Side-chain swaps in a minibinder against a bacterial glycosyltransferase

The target was a glycosyltransferase from Pseudomonadota, or possibly one domain of it. Its binding site was a largely helical surface, bordered by loops, on which nonpolar side chains lay among several arginines. The structures and changes in binding described here were predicted by computation, and none was measured in a laboratory.

Target sequence: MPSLVVPSLIAPSLIVMAKQPKAGAVKRRLARGIGAVAAARFQRTTLRHTLMRLGTDPRWRTYLAVTPDSALAGSCWPSWPRISRIPQGQGDLEDRMQTLFDRMPSGPVVLVGSDIPGISRTHIADAFRLLGQADAVFGPAQDGGYWLVGFKRSPGRLAPFDDVPWSTDQALAATCANLKGRKIAFTATLSDVDTADDLESQRAFAERLIRPT

Starting binder sequence: MERMREIIRKLREMAREKNRDKKEIERLVMEFVDELDEREEKNFDKIKKDPGIFDELEPPFFVQLFIVIAKLVA

Predicted complex (target, then binder):
């Protein structure tokens, strides 16, 4: 098992979750619209953009968490010196997310998907700042889900992912309900940060692309 | 730069068509993504030294591609 121990009192960790970007693994709607080869390539480029935008920032340690585990050593993943690649592990989405949070070195952790075209370093920095005063942070999506979740993890462990209806407009509300008695903060929506007309349409598109099938 | 803008315009036009040329759509998306990747590879050392410049270099093109692809898959 690779060592995730980083000796630091303020070692923020960013997890980017990604699915293998192969033609047979991409969403069927995307492949129907632009072709299977272009769909896989577009998914890979989206991941590259996310990692270049977020993973080169020294304010946090970036982990690329990949699925399936058998793809861990593959050449399809971007490779950068400051980005550690790790497996998501087995189980449902809730199991994999919880395991990823539990594996991180001491310090706050923020987790995002890989298909969020408007995500910026400012969004991530704001999430970590909010965790200075809150136990958990969420980046809300218009459809009732979220594109970002983070935990301060000091002093307690949070485990709010059980029984969340991931494919519904209640995912955020249900996750927050599992955090009774905890202080929850919210980042700005992506549309509030990116005011261009095309970015409003892009935010809705990105949320559709990263929702569980 | 001019070619990338032209590709976006062409893909937007094709998104409005009833009978879309799927082979041409795939070719144009592949060409755009190739150009975008090459530009980012050329700038990697600059981004590594100053991560803030990435947001200034290419965010409009990548976002524009996302938006037009959303129209093509709708």
């Amino acid at each position: 098992m690779p060592s995730l121990v980083v000796p630091s009192l303020i070692a923020p960790s960013l997890i980017v979750m990604a699915k293998q970007p192969k033609a047979g693994a991409v969403k069927r709607r995307l492949a129907r619209g632009i072709g299977a080869v272009a769909a896989a390539r577009f998914q890979r480029t989206t991941l590259r953009h996310t990692l270049m935008r977020l993973g080169t920032d020294p304010r946090w340690r970036t982990y690329l968490a990949v699925t399936p585990d058998s793809a861990l050593a593959g050449s399809c993943w971007p490779s950068w010196p400051r980005i550690s690649r790790i497996p998501q592990g087995q189980g449902d989405l809730e199991d994999r997310m919880q395991t990823l949070f539990d594996r991180m070195p001491s310090g706050p952790v923020v987790l995002v998907g890989s298909d969020i075209p408007g995500i910026s370093r400012t969004h991530i920095a704001d999430a970590f700042r909010l965790l200075g005063q809150a136990d958990a942070v969420f980046g809300p999506a218009q459809d009732g889900g979220y594109w970002l979740v983070g935990f301060k993890r000091s002093p307690g462990r949070l485990a709010p992912f059980d029984d969340v209806p991931w494919s519904t407009d209640q995912a955020l509300a249900a996750t927050c309900a599992n955090l009774k008695g905890r202080k929850i903060a919210f980042t700005a929506t992506l549309s509030d940060v990116d005011t261009a007309d095309d970015l409003e349409s892009q935010r809705a598109f990105a949320e559709r692309l990263i929702r569980p099938t | 730069m001019e070619r990338m803008r032209e590709i976006i315009r062409k893909l937007r036009e094709m998104a409005r068509e009833k009978n879309r040329d799927k082979k041409e759509i795939e070719r144009l998306v592949m060409e755009f993504v190739d150009e975008l990747d090459e530009r980012e590879e050329k700038n990697f050392d600059k981004i590594k030294k100053d991560p803030g410049i990435f947001d200034e270099l290419e965010p409009p093109f990548f976002v524009q591609l996302f938006i037009v692809i959303a129209k093509l898959v709708a």

The 74-residue binder met the site with its second, third and fourth helices. Each design was made from the incumbent, the best design up to that point, and compared with it. All swaps were in the binder, and they were carried forward only when a design became the new incumbent.

The first design combined Glu26→Leu and Phe44→His, both in helix 2, and was predicted to bind worse. Glu26 had hydrogen-bonded to the backbone of target Val37 and Ala38, which a leucine side chain cannot do, and Leu26 rested on target Ile34 instead. His44 kept neither of the phenylalanine's contacts with target Met52 and Trp80. The binder also shifted on the site, and neither swap could be blamed alone.

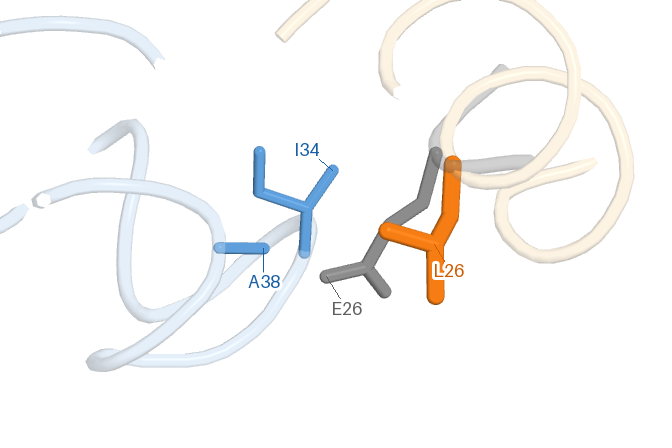
Glu26→Leu near target Ile34 and Ala38, with the old binder overlaid on the new pose, the old side chain gray, the new one orange and target residues blue. The close-ups each come from a single predicted structure, whose polar contacts are dashed; the text follows the consensus of the predictions, so the two can differ.

With Met30→Glu in helix 2, the modelled interaction became far weaker. Methionine had lain against target Val37, Ala38 and Arg41, whereas glutamate only grazed them, and binder Glu26 and Asp37 lost hydrogen bonds to the target. Despite the nearby arginine, this patch seemed to call for a nonpolar side chain.

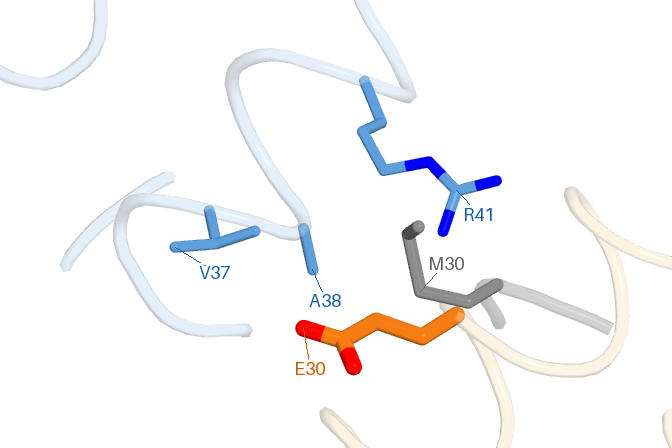
Met30→Glu beside target Val37, Ala38 and Arg41.

Glu40→Leu and Lys48→Ala, further along helix 2, were predicted to boost binding, and this design became the incumbent. Leu40 gave up the glutamate's hydrogen bond to target His49 but spread across target Arg48, His49 and Met52, plausibly burying more nonpolar surface. Lys48 had scarcely reached the target, while Ala48 made a backbone hydrogen bond to its Arg82. Either swap could have supplied the gain.

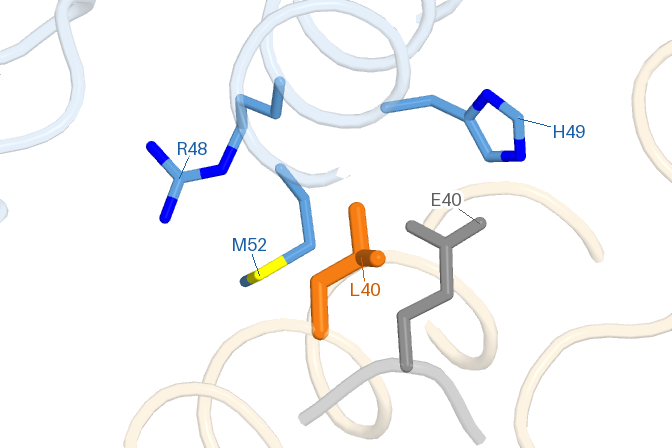
Glu40→Leu beside target Arg48, His49 and Met52.

In helix 3, Gly52→Gln with Phe54→Pro gave a poorer predicted binder. The Phe54 ring had covered target His49, Met52 and Arg53, and neither new residue held a lasting contact. Binder Asp55 also lost its salt bridge to target Arg53. Proline may have distorted the helix as well as removing the ring, since nearby contacts were rearranged.

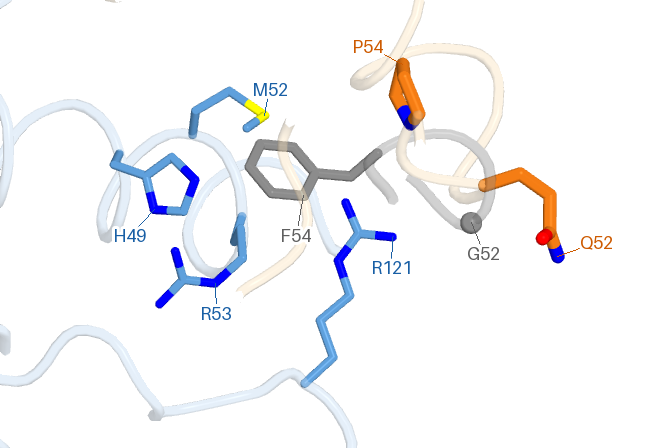
Phe54→Pro and Gly52→Gln with target His49, Met52, Arg53 and Arg121.

Asp34→Asn in helix 2, together with Pro51→Ala and Gly52→Pro in helix 3, left predicted binding about the same, so the incumbent stayed. Asn34 replaced a salt bridge to target Arg41 with a hydrogen bond. Ala51 kept target Asp57 but released Thr56 and Arg121, and binder position 52 remained peripheral. A new salt bridge from binder Asp55 to target Arg121 may have offset the losses.

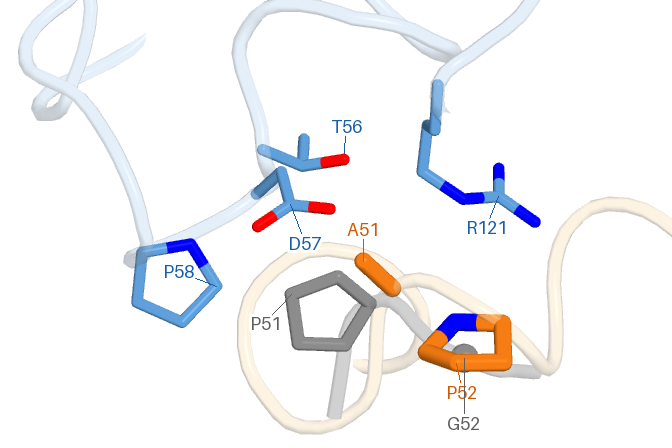
Pro51→Ala and Gly52→Pro with target Thr56, Asp57, Pro58 and Arg121.

A design carrying Lys22→Leu and Ile25→Leu in helix 2, plus Phe54→Met, was predicted to bind far worse. Leu22 forfeited the lysine's hydrogen bond to the backbone of target Arg32. Leu25 and Met54 kept their predecessors' partners, although binder Pro51 lost its backbone hydrogen bond to target Arg121. These modest changes did not readily explain so large a drop.

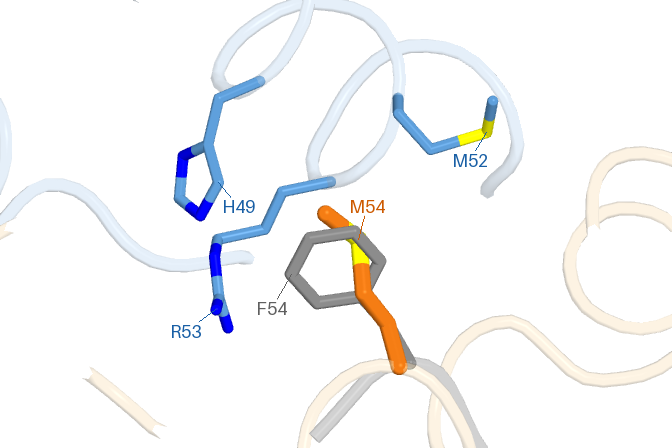
Phe54→Met beside target His49, Met52 and Arg53.

Val29→Tyr and Phe44→Ala in helix 2 were predicted to diminish binding sharply. Tyr29 kept target Ile34 and Ala38 and added a hydrogen bond to the backbone of target Phe42, but nearby binder Glu26 lost contacts, perhaps through crowding. Phe44 had spanned target Met52, Thr56, Trp80 and Pro81, of which the small alanine reached only Trp80.

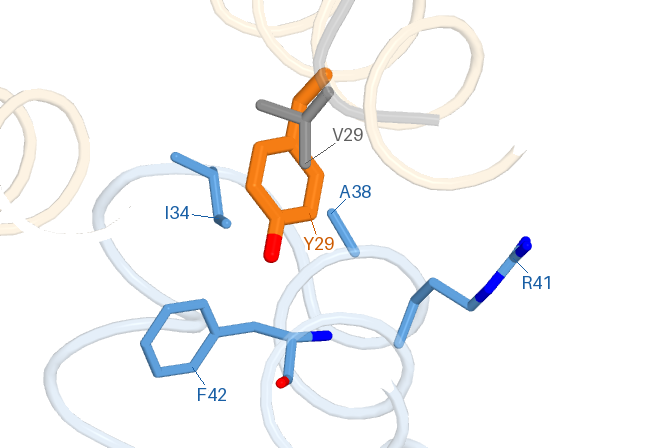
Val29→Tyr among target Ile34, Ala38, Arg41 and Phe42.

Ile47→Val, late in helix 2, made the modelled interaction stronger and was carried forward. Valine, shorter by one carbon, touched the same target residues, Met52 and Thr56, while binder Ile67 gained contact with target Gln202. The smaller side chain may have let the binder settle more closely, though the local contacts showed no clear cause.

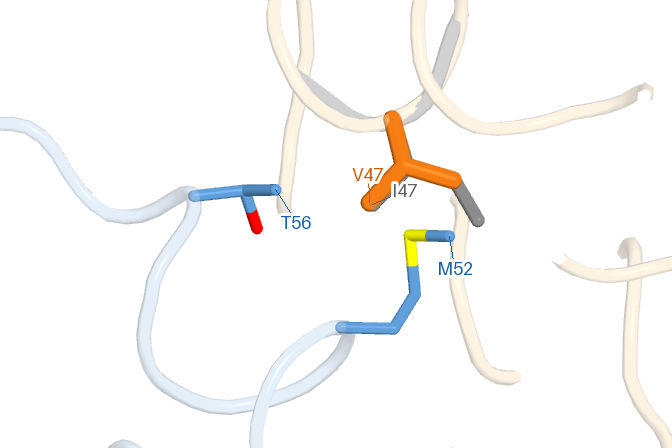
Ile47→Val beside target Met52 and Thr56.

At the same position, Val47→Leu was predicted to bind worse. Leucine retained target Met52 but lost Thr56, and the contacts of binder Pro51 with target Arg121 and binder Ile67 with target Gln202 were reduced or lost. Valine and isoleucine both branch next to the backbone, so a compact side chain of that shape probably fitted best.

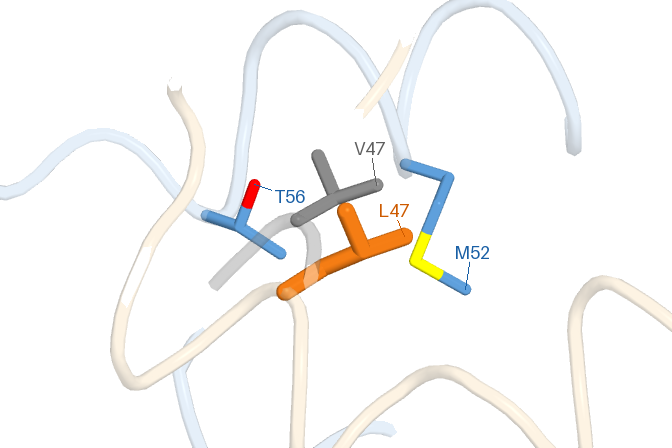
Val47→Leu beside target Met52 and Thr56.

Pairing Phe44→Ala with Ile69→Leu in helix 4 produced a poorer predicted binder. Alanine again kept only target Trp80 of the ring's partners. Leu69 added target Leu30 to the isoleucine's contacts with target Ile34 and Phe42. Loss of the ring was a plausible cause, although the leucine might also have contributed.

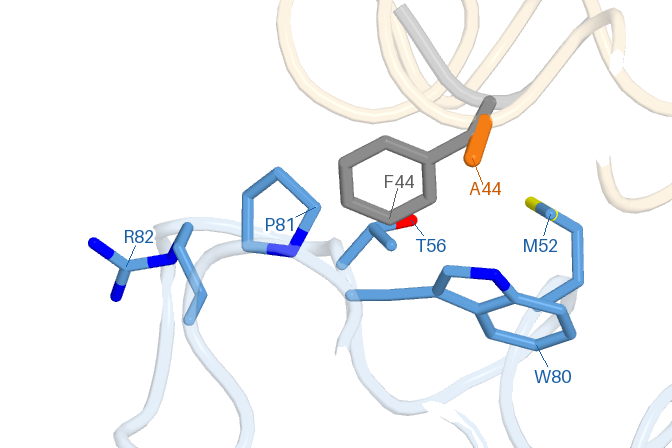
Phe44→Ala with target Met52, Thr56, Trp80, Pro81 and Arg82.

Asp37→His, in the middle of helix 2, weakened the modelled interaction. Aspartate had formed salt bridges with target Arg41 and Arg44 and a hydrogen bond to target Thr45. Histidine instead lay against target Arg44 and Arg48, hydrogen-bonding to the latter. A mostly neutral ring was presumably a poor substitute for a negative charge among these arginines.

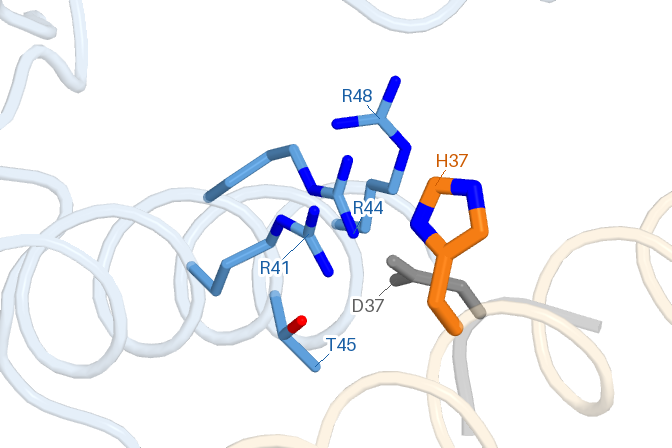
Asp37→His among target Arg41, Arg44, Thr45 and Arg48.

The single swap Ile69→Phe was predicted to diminish binding. The ring kept target Ile34 and Phe42 and also reached target Leu30, so lost contacts could not account for the result. Phenylalanine may have been too bulky or rigid to sit comfortably in this nonpolar patch.

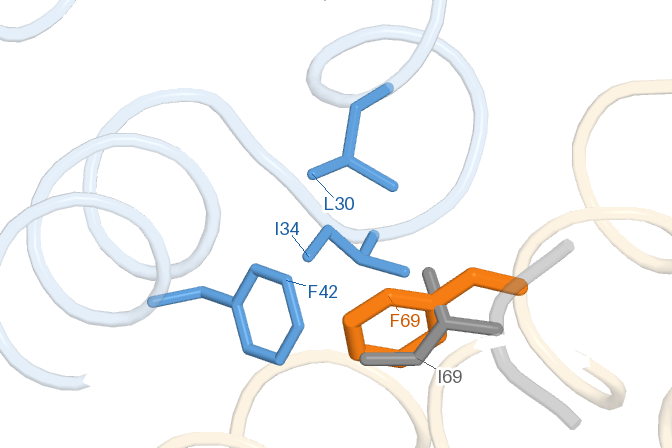
Ile69→Phe beside target Leu30, Ile34 and Phe42.

Phe44→Met on its own gave a far poorer predicted binder. Methionine held target Met52 and Trp80 but not Thr56 or Pro81. Binder Glu41 also came away from target Trp80, and binder Asp37 lost its salt bridge to target Arg44. Hydrophobicity alone thus appeared insufficient at binder position 44, where a broad, flat ring probably supported neighbouring contacts too.

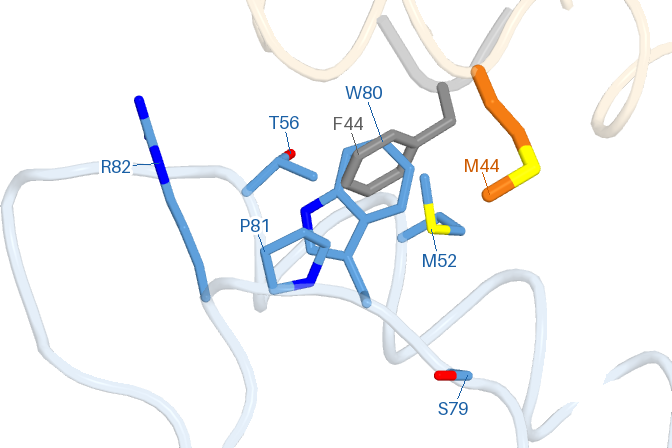
Phe44→Met with target Met52, Thr56 and Ser79 to Arg82.

Met30→Val, Phe44→Tyr and the loop swap Glu58→Phe yielded a design predicted to bind better, which became the incumbent. Tyr44 preserved the phenylalanine's contacts and added a hydrogen bond to the backbone of target Arg82, as its hydroxyl would allow. Val30 remained nonpolar against target Ala38 and Arg41 but no longer reached Val37, and Phe58 merely brushed target Met52. Binder Asp34 gained a salt bridge to target Arg44 as binder Asp37 lost one to target Arg41. Tyrosine offered an appealing explanation, but its contribution was not isolated.

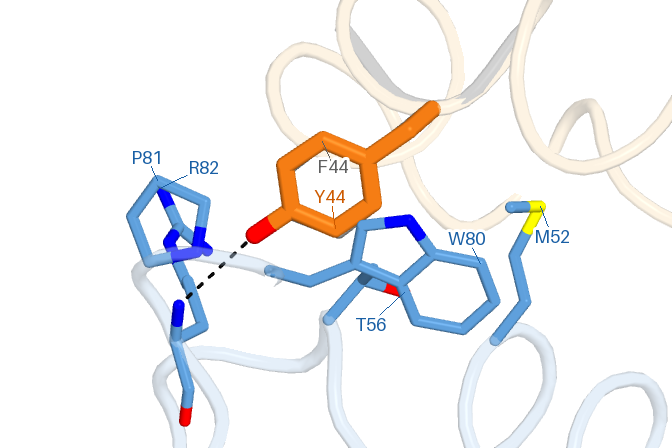
Phe44→Tyr with target Met52, Thr56, Trp80, Pro81 and Arg82.

Ile25→Val made little difference to predicted binding and was not kept. Valine still rested on target Ile34, suggesting that a smaller nonpolar residue sufficed there. Binder Lys22 lost its hydrogen bond to the backbone of target Arg32 at no evident cost.

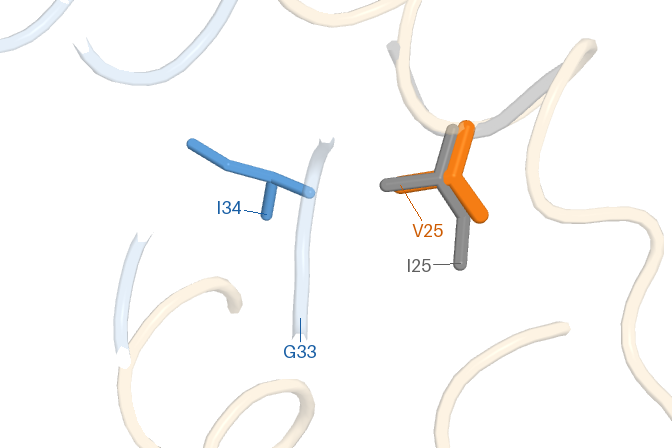
Ile25→Val beside target Gly33 and Ile34.

With Pro60→Gly in the loop and Phe62→Asn in helix 4, the modelled interaction was essentially unchanged, and the incumbent remained. Gly60 let go of target Ile210, and Asn62 kept target Thr46 and His49 while losing Phe42 and Thr45. Binder Val63 gained contact with target Pro117, possibly in compensation. The Phe62 ring seemed less important than its extensive contacts implied.

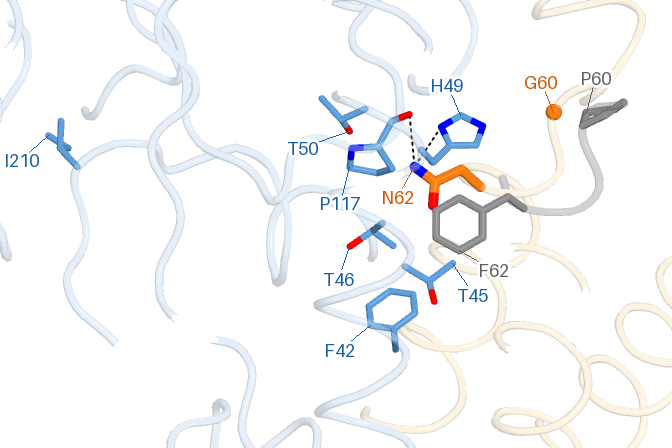
Phe62→Asn and Pro60→Gly with target Phe42, Thr45, Thr46, His49, Pro117 and Ile210.

Tyr44→Lys, accompanied by Ile67→Thr and Ala70→Ile in helix 4, was predicted to diminish binding. Lysine retained only target Trp80, and its positive charge may have been unwelcome near target Arg82. Thr67 and Ile70 lost hold of target Gln202 and Val193, respectively, so any of the swaps could have contributed.

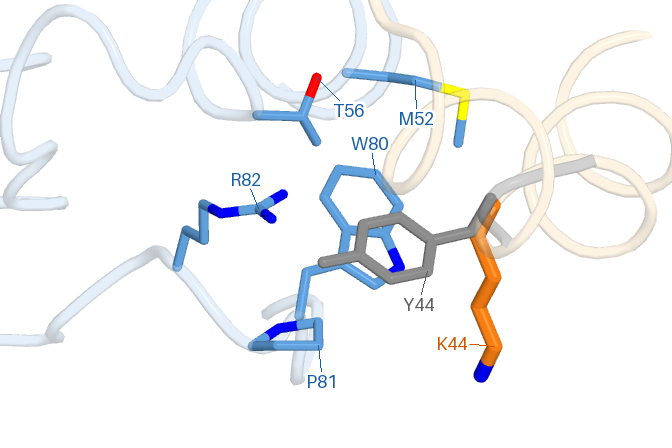
Tyr44→Lys with target Met52, Thr56, Trp80, Pro81 and Arg82.

The combination of Tyr44→Arg, Phe54→Gly and Val73→Leu was predicted to bind worse. Arg44 touched target Trp80 and hydrogen-bonded to the backbone of target Ser79, but abandoned the tyrosine's other partners. Gly54, lacking a side chain, made almost no contact. Near the end of helix 4, Leu73 kept target Leu30 and exchanged target Arg29 for Gly33. Removing both aromatic rings was a likely, though unproven, cause.

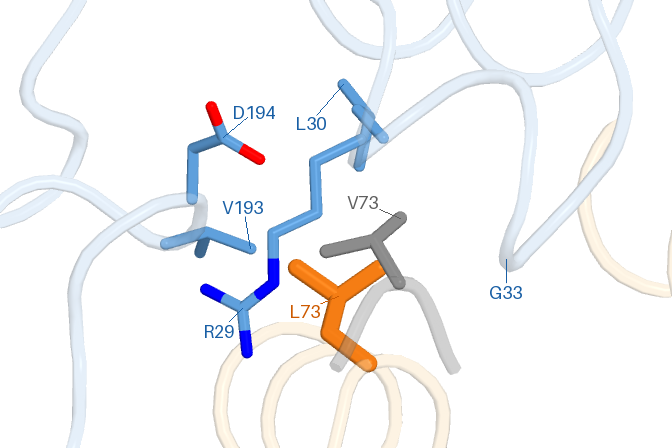
Val73→Leu with target Arg29, Leu30, Gly33, Val193 and Asp194.

The best design overall therefore carried Met30→Val, Glu40→Leu, Phe44→Tyr, Ile47→Val, Lys48→Ala and Glu58→Phe. It was predicted to bind far better than the starting binder, and its interface was modelled with confidence.

Final binder sequence: MERMREIIRKLREMAREKNRDKKEIERLVVEFVDELDERLEKNYDKVAKDPGIFDELFPPFFVQLFIVIAKLVA

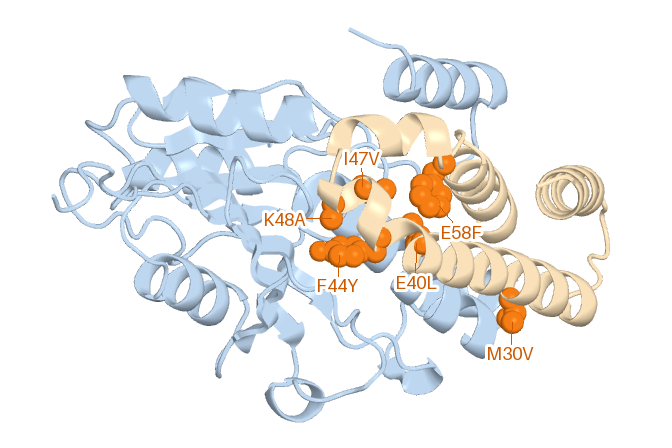
The final complex, with the target pale blue, the binder pale orange and side chains that differ from the start as orange spheres.

Taken together, the predictions favored a binder whose second helix carried much of the interface. They preferred tyrosine or phenylalanine at position 44, against target Met52, Thr56, Trp80 and Pro81, with a compact valine at 47. Position 37 suited an acidic residue facing the target's arginines, and position 30 a nonpolar one over target Ala38. Leu40 and Ala48 were favored as a pair. Beyond helix 2, isoleucine at 69 suited target Ile34 and Phe42, and binder Phe54 appeared worth keeping, although it was never changed alone.

The predictions disfavored glutamate at binder position 30, histidine at 37, leucine at 47, phenylalanine at 69 and especially methionine at 44. Designs with alanine, histidine, lysine or arginine at 44 also fared worse, always alongside other swaps, whereas positions 34, 51, 60 and 62 tolerated the changes tried, as 25 did valine. Matching the local shape and charge of this target seemed to count for more than simply touching more of its residues.